# Reading a minibinder's interface with an R3H domain-containing protein

The target is an R3H domain-containing protein from Candidatus Gottesmanbacteria, and the sequence used here may be just one domain of it. Its binding site is mostly helical, a stretch of leucines and other hydrophobic side chains mixed with polar and charged ones.

Target sequence: MKKKSVSQTETVKETVDDLLKKLKVESTVSVEEVTTDEEIHYQINIESPETGLLIGYHGETINSLQLLLGVILYKKLGKWIRVIMDVGEYRKMREESIKEMVNRIILEVERTGQPVEMPYLSPLERRIVHMMLTEHKTLTSQSHGEGRDRRVTVKPR

The binder is an 84-residue miniprotein that meets this site with its second helix, its third helix and the loop between them.

Starting binder sequence: SEEPRRLKREVRRKVRRLERLIGELERRGPDSPEGAAFLSFLQGILTLYQWQIRANPFDQEEDIPALRALIEAITALIRMAEAQ

The predicted pose of the binder on its target:
């Protein structure tokens, strides 16, 4: 026998609100259920004056919070659900910024024939650069260095 | 299998490491309002991890993805705390 229940979207929002309240972070949260083909995920958008605190160094904080939220929801719901946590469109704007930077660097390398070293990028951001250059006919990208000194260079093949 | 038990031990080790790092930061004292906000935020996150681990047994095969997520998340926080 099935009974009326609180929607998963409502459960996600309440859980995020409670999480941020316990962390004493002033925020406004919206949650949207997104369906693509046969997969569902929950887009969680946070507006807060404390964006730097929530995002952290190269997004490490927001990614950690996203994983913690996933675990909390898993135990609440008895199943794993996919959530994407973002602050003030950080993820989209950062990705777009990196793509714009790569496109400018591609044009510069094509014009000069000289390698261009990109500024510091996180591991995930370096992956974006490598993926964009995978199908480029005359240019490639290469990561070099270690840890925080790891950098990506765009150069002729 | 023994994998949930092994991963739980790793989670507990990482939570204790984070707890020690936060204790060191507390004893040293933050040197700025931004540092104080970060320390308070880490204390809150540690408390939430401790509540999750205490409230939930995480001892089944289906818990393995959640245990791996906890390890990844706590490890990232440890690195951020060490950078302070």

All structures and binding outcomes here are computed predictions, not measurements. Each variant is compared with the parent, the best design so far, and its changes carry forward only if it comes out ahead.

## Helix 2, the loop and their neighbours

Do F41K and E62D leave binding unchanged? Yes, predicted binding is about the same, so the parent stays. On binder helix 2, F41 lies against target L23, V25, L53, L54 and T61. Lysine keeps only V25 but forms a salt bridge with target E50, which may offset the lost packing, as may a new contact between binder A37 and target L53. The shorter D62 keeps the binder's backbone hydrogen bond to target Y74.

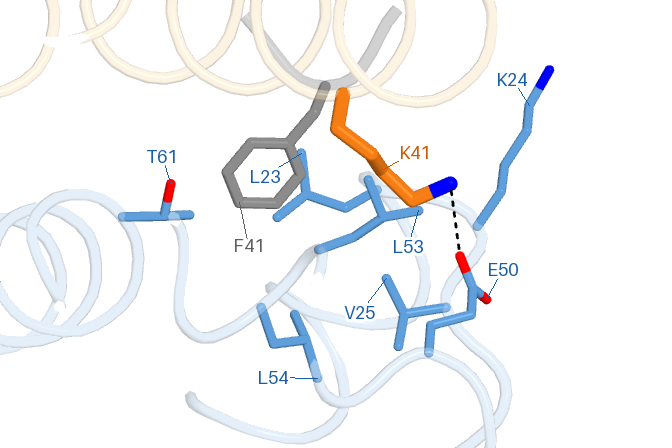
Binder F41K, with the old side chain in gray, the new one in orange and target residues, including L23, V25 and E50, in blue. In every panel, a dashed line is a polar contact in that particular model; the text counts only contacts that most of the models share.

Do Y49W and A66S do anything to binding at all? Yes, they sharply weaken it in the prediction, leaving no reliable bound structure. Binder Y49 hydrogen-bonds to target S64 and rests on L68, and tryptophan is bulkier and lacks its hydroxyl. Serine at binder position 66 puts a polar group where alanine meets target V71 and Y74. Either change could be responsible.

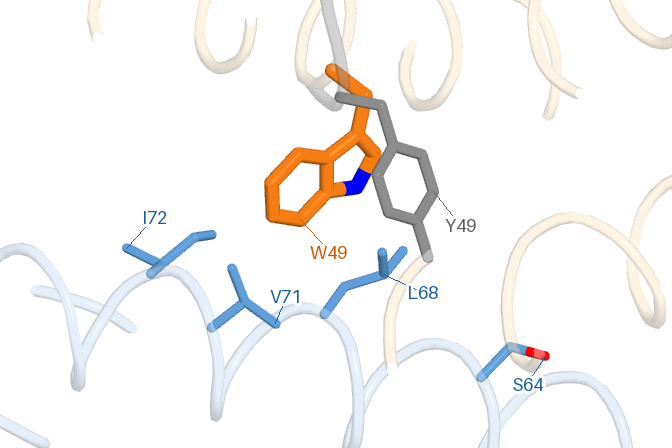
Binder Y49W beside target S64, L68, V71 and I72.

Could F58G and A76V boost the binder's affinity? No, predicted binding falls steeply, and the binder cannot be placed with confidence. F58 reaches from the binder's loop to target V71 and K75, whereas binder A76 has no steady partner. Glycine removes the ring and tends to loosen loops, making it the likelier cause.

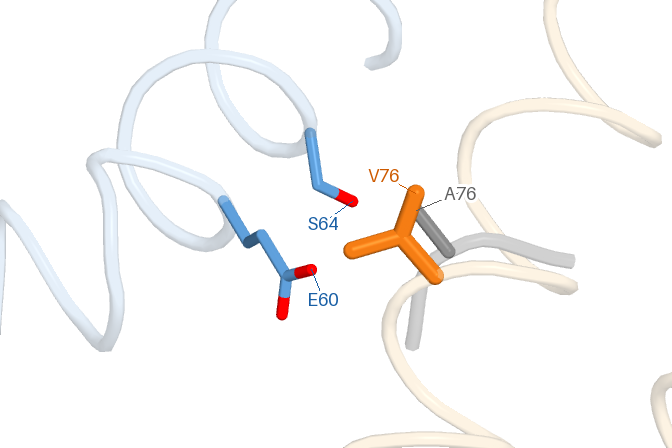
Binder A76V near target E60 and S64.

Compare the F41I, D63L variant with the parent: which binds more tightly? The parent is predicted to, by a wide margin, and the variant's placement is uncertain. Binder D63 hydrogen-bonds to target Y74 and forms a salt bridge with K75, and leucine can do neither. Since binder position 41 tolerates lysine, suspicion falls on D63L, though the branched isoleucine may also fit poorly.

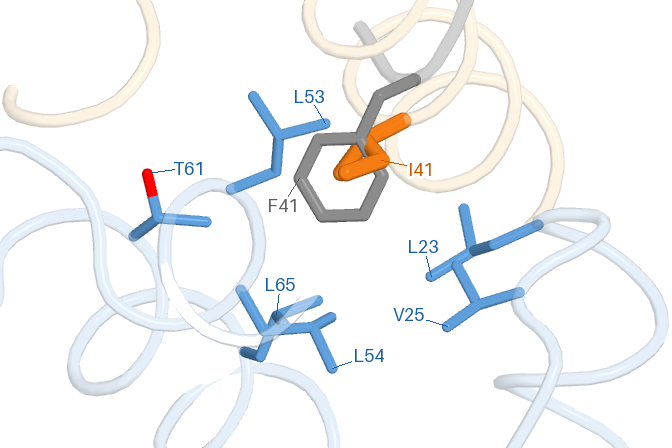
Binder F41I among target L23, V25, L53, L54, T61 and L65.

How do A37S, G44I and A73T alter the way the binder recognises the target? Predicted recognition worsens. Binder T73 still touches target S64 and L67 but loses alanine's backbone hydrogen bond to S64. Binder I44 gains packing against target L23, while S37, like the alanine it replaces, only grazes target L53. Meanwhile, binder F41 loses target V25 and L54, and binder I45 loses target L65, suggesting that the added bulk pushes the surfaces apart.

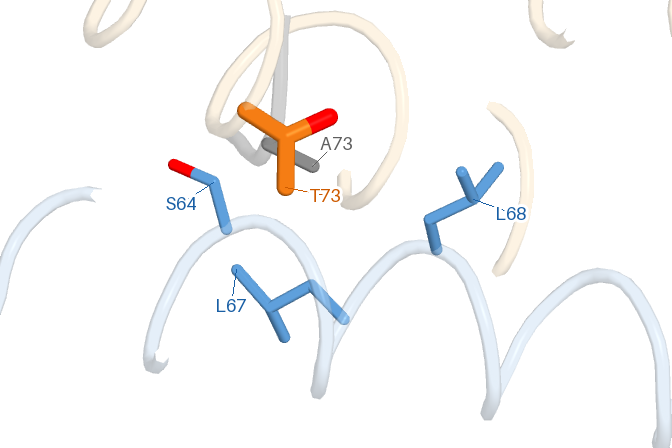
Binder A73T next to target S64, L67 and L68.

Might the Q52R, A83M variant be expected to bind more poorly? Yes, much poorer binding is expected, and no dependable complex emerges. Binder Q52 sits against target I72, while binder A83 makes no lasting contact. Arginine may bring unwelcome length and positive charge near target K75, but there are no trustworthy new contacts to confirm this.

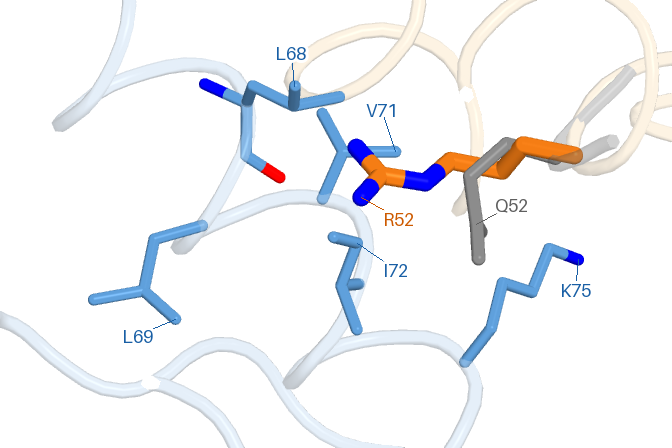
Binder Q52R, overlaid on the parent's pose, with target L68, I72 and K75.

## Along helix 3 and the edges of the site

Do F38A and R79P leave binding unchanged? No, predicted binding goes up, and this variant becomes the parent. Binder R79 gives up its salt bridge with target E60, and proline only brushes target R148. Binder position 38 skims target L53 with either side chain. Binder L77 gains contact with target T61, but F41, I45 and M80 on the binder each lose some packing. The contacts do not explain the gain, especially as proline usually disrupts helices.

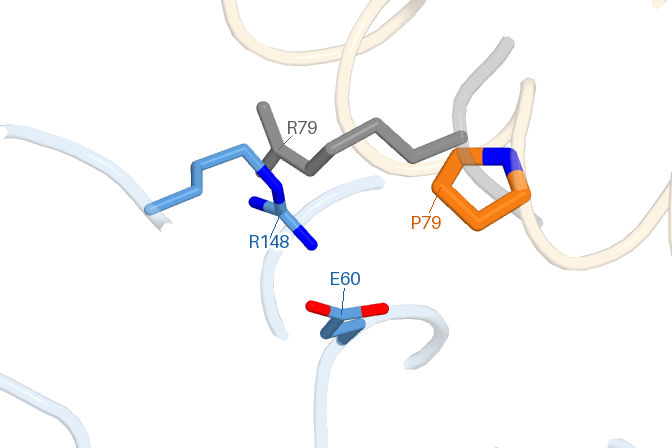
Binder R79P with target E60 and R148.

Do F58W, D63F and A76N affect binding at all? Yes, they greatly weaken predicted binding. Binder W58 keeps target K75 but loses V71. Binder F63 leans on target Y74, without aspartate's hydrogen bond or its salt bridge to K75. Target K22, I72 and V71 also lose contact with binder L48, Q52 and A66, respectively. Closer packing of binder N76 on target E60 and S64, and a hydrogen bond from binder Y49 to that serine, apparently cannot compensate.

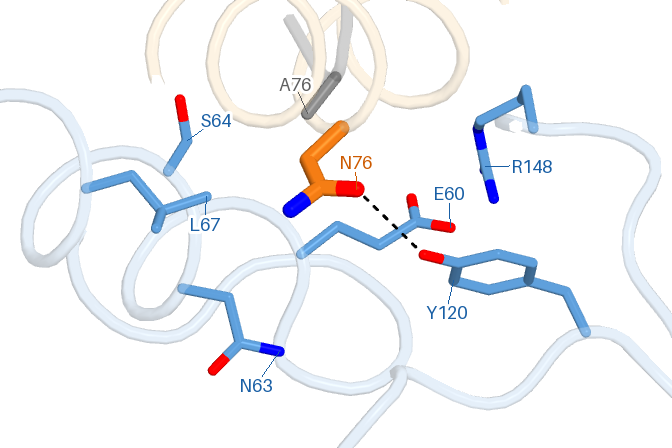
Binder A76N with nearby target residues, including E60, S64 and R148.

Could A66M and A73Y strengthen the binder's hold? No, predicted binding is far weaker, with no convincing docked arrangement. Both binder alanines sit close against the target, A66 at V71, Y74 and W80, and A73 at S64 and L67. A methyl group probably fills the available room at one or both positions.

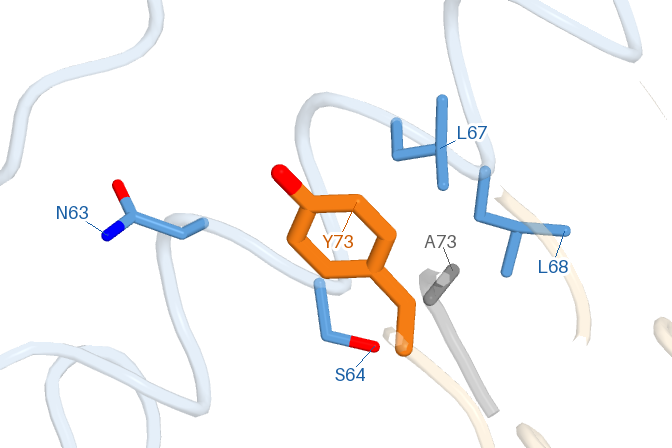
Binder A73Y beside target N63, S64, L67 and L68.

Which binds more tightly, the A37V, P65A variant or the parent? The variant is predicted to, so both changes carry forward. Binder V37 lightly touches target E50 as well as L53, and binder A65 meets target W80 just as proline does. These small differences hardly explain the result. Alanine may steady the start of helix 3, or valine may fill the edge of the site better.

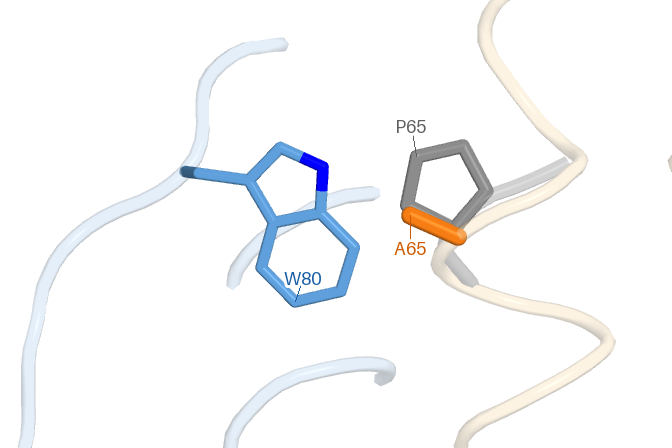
Binder P65A next to target W80.

## The middle of the interface

How do L48I and E72Q affect recognition of the target? Predicted recognition is essentially unchanged, and the parent stays. Binder I48 keeps leucine's contacts with target K22, L23 and L68 and adds L19. Binder Q72 rests on target L67 as glutamate does, which suggests that this contact needs no negative charge.

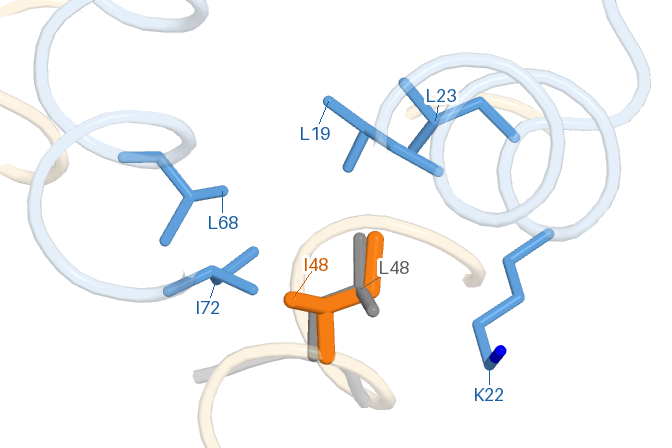
Binder L48I among target L19, K22, L23 and L68.

Might D63H and L77S make for a poorer binder? Yes, far poorer binding is expected, and the bound geometry is unresolved. Histidine lacks the negative charge that pairs binder D63 with target K75. Serine removes much of the surface that binder L77 lays against target T61 and S64. Both losses could matter.

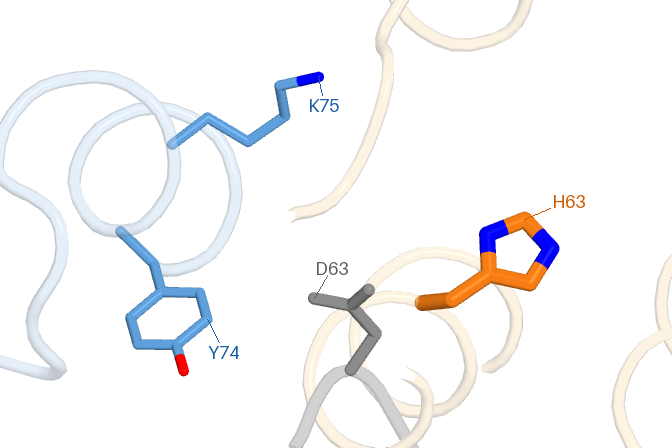
Binder D63H with target Y74 and K75.

Do Q52F and A66F leave binding as it is? No, predicted binding drops a long way, with no clear position for the binder. One ring replaces binder Q52 beside target I72, and the other replaces the small binder A66 against target V71, Y74 and W80. Crowding is a plausible cause, since a hydrophobic surface only welcomes a large ring if there is room.

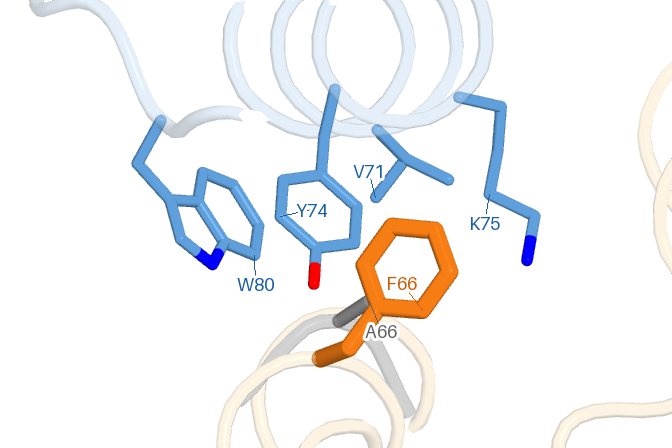
Binder A66F beside target V71, Y74, K75 and W80.

Do L70V and E72R make any difference to binding? Yes, they weaken predicted binding severely. Binder V70 still touches target V71, but binder R72 largely slips off target L67. Elsewhere, binder I45 gains target L65, and binder Y49 hydrogen-bonds to the backbone of target S64. These shifts do not account for so large a drop, though valine's shorter reach and lower helix preference may contribute.

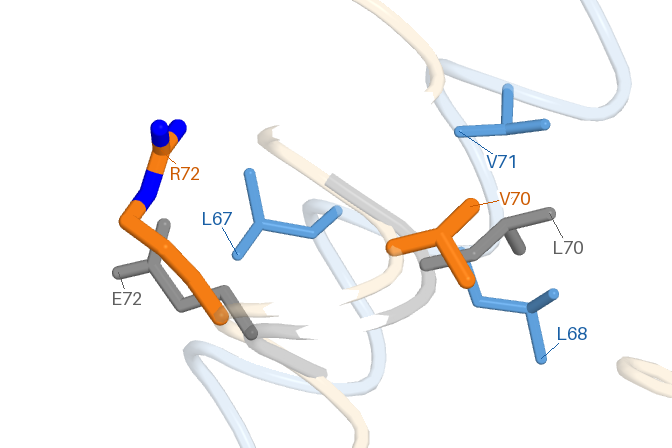
Binder L70V and E72R with target L67, L68 and V71.

Could E62N and E72K boost affinity? No, predicted binding stays level, and neither change is kept. Binder N62 retains the backbone hydrogen bond to target Y74, while binder K72 stays on target L67, now joined by binder A69. Lysine's acceptance here suggests that positive charge alone is not the trouble with the previous variant.

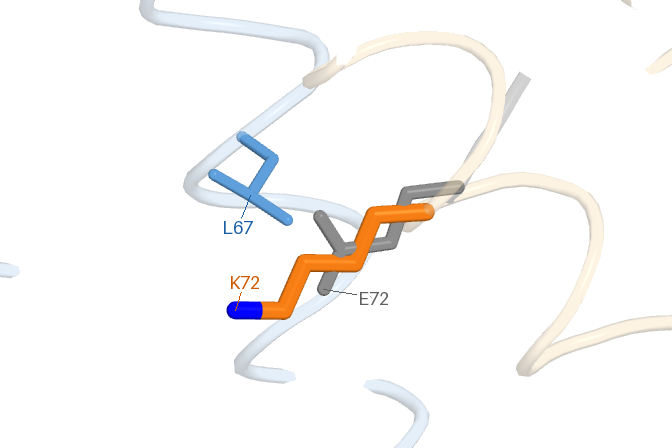
Binder E72K next to target L67.

Set the L48Q, Q52Y variant beside the parent: which holds the target more tightly? The prediction favors the parent. Binder Q48 keeps target K22 but loses L23 and L68, as might be expected when a polar amide replaces leucine. Binder Y52 maintains the contact with target I72. New contacts, including binder I45 with target L68 and binder T75 with target R148, seem not to make up for the loss.

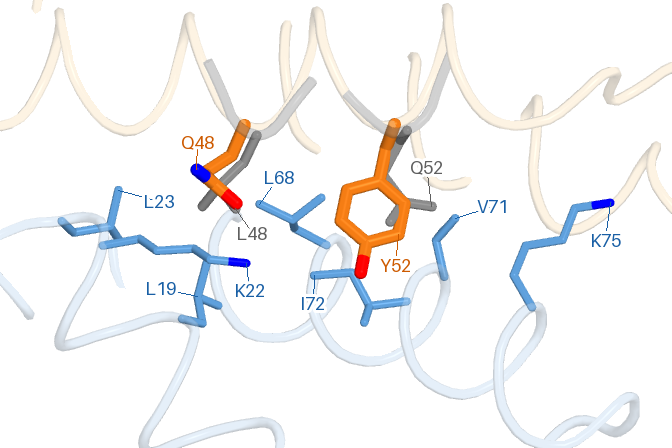
Binder L48Q and Q52Y with target K22, L23, L68 and I72.

## Around target E60, T61 and L65

How do A76V, L77F and P79R alter recognition? Predicted recognition improves, and this variant becomes the parent. Binder V76 settles against target E60 and S64, which alanine scarcely reaches. Binder F77 keeps target S64 and trades T61 for the hydrophobic L65, while binder M80 picks up target T61. Binder R79 restores the salt bridge to target E60 and lies against target R148 despite their like charges.

Fuller packing and the salt bridge plausibly outweigh what is lost: binder L48 leaves target L68, binder A65 leaves target W80, and binder A73 drops its hydrogen bond to target S64. No single change can take the credit.

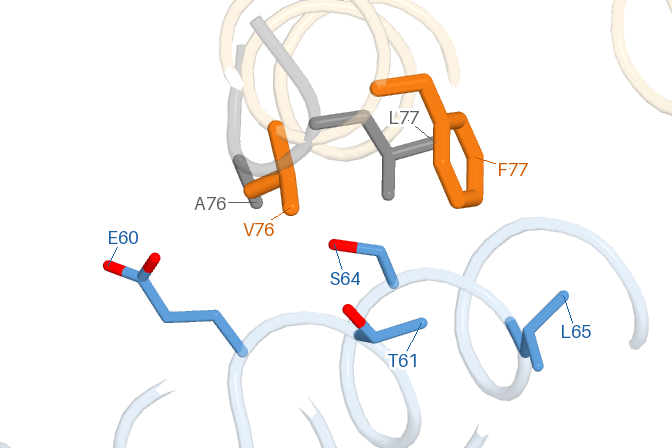
Binder L77F and A76V with target E60, T61, S64 and L65.

Might the F41N, D63L, R79F variant bind more poorly? Yes, predicted binding is far worse, and no credible complex forms. Asparagine is small and polar for binder F41's place among target L23, V25, L53, T61 and L65. The other changes remove the charges that pair with target K75 and E60, so the damage may be spread across the interface.

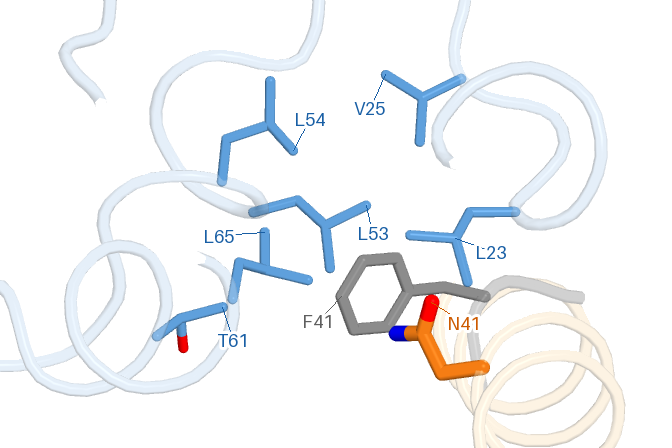
Binder F41N, overlaid on the parent's pose, with target L23, V25, L53, T61 and L65.

## The whole interface

The best design overall is the A76V, L77F, P79R variant, which is predicted to bind far better than the start and has a confidently modelled interface. It differs from the start by A37V, F38A, P65A, A76V and L77F, with arginine back at position 79.

Final binder sequence: SEEPRRLKREVRRKVRRLERLIGELERRGPDSPEGAVALSFLQGILTLYQWQIRANPFDQEEDIAALRALIEAITVFIRMAEAQ

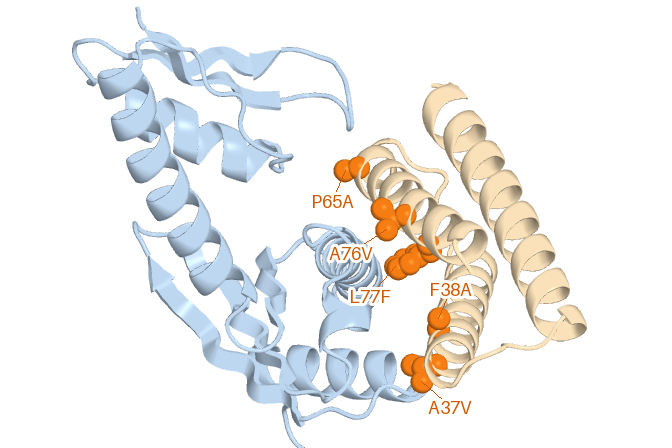
The final complex, with the target in pale blue, the binder in pale orange and side chains that differ from the start as orange spheres.

What does this target want from a binder? On helix 2, the predictions favor hydrophobic side chains at F41, I45 and L48 around target L23, with binder Y49 against target L68 and binder Q52 against target I72. Position 41 has some freedom, since a lysine that reaches target E50 is tolerated.

Around the loop, they favor binder F58 against target V71 and K75, and binder D63 bonding to target Y74 and K75. Along helix 3, they favor alanines at 66 and 73 and leucine at 70, followed by fuller packing from V76 and F77 and a salt bridge from R79 to target E60. Binder position 62, which bonds through its backbone, also accepts aspartate or asparagine, and position 72 accepts glutamine or lysine.

The binder changes to avoid are replacing D63 or F58, enlarging A66 or A73, and putting arginine or an aromatic ring at position 52. Each always comes with other changes, so its own effect is uncertain, but every variant that carries one is predicted to bind worse.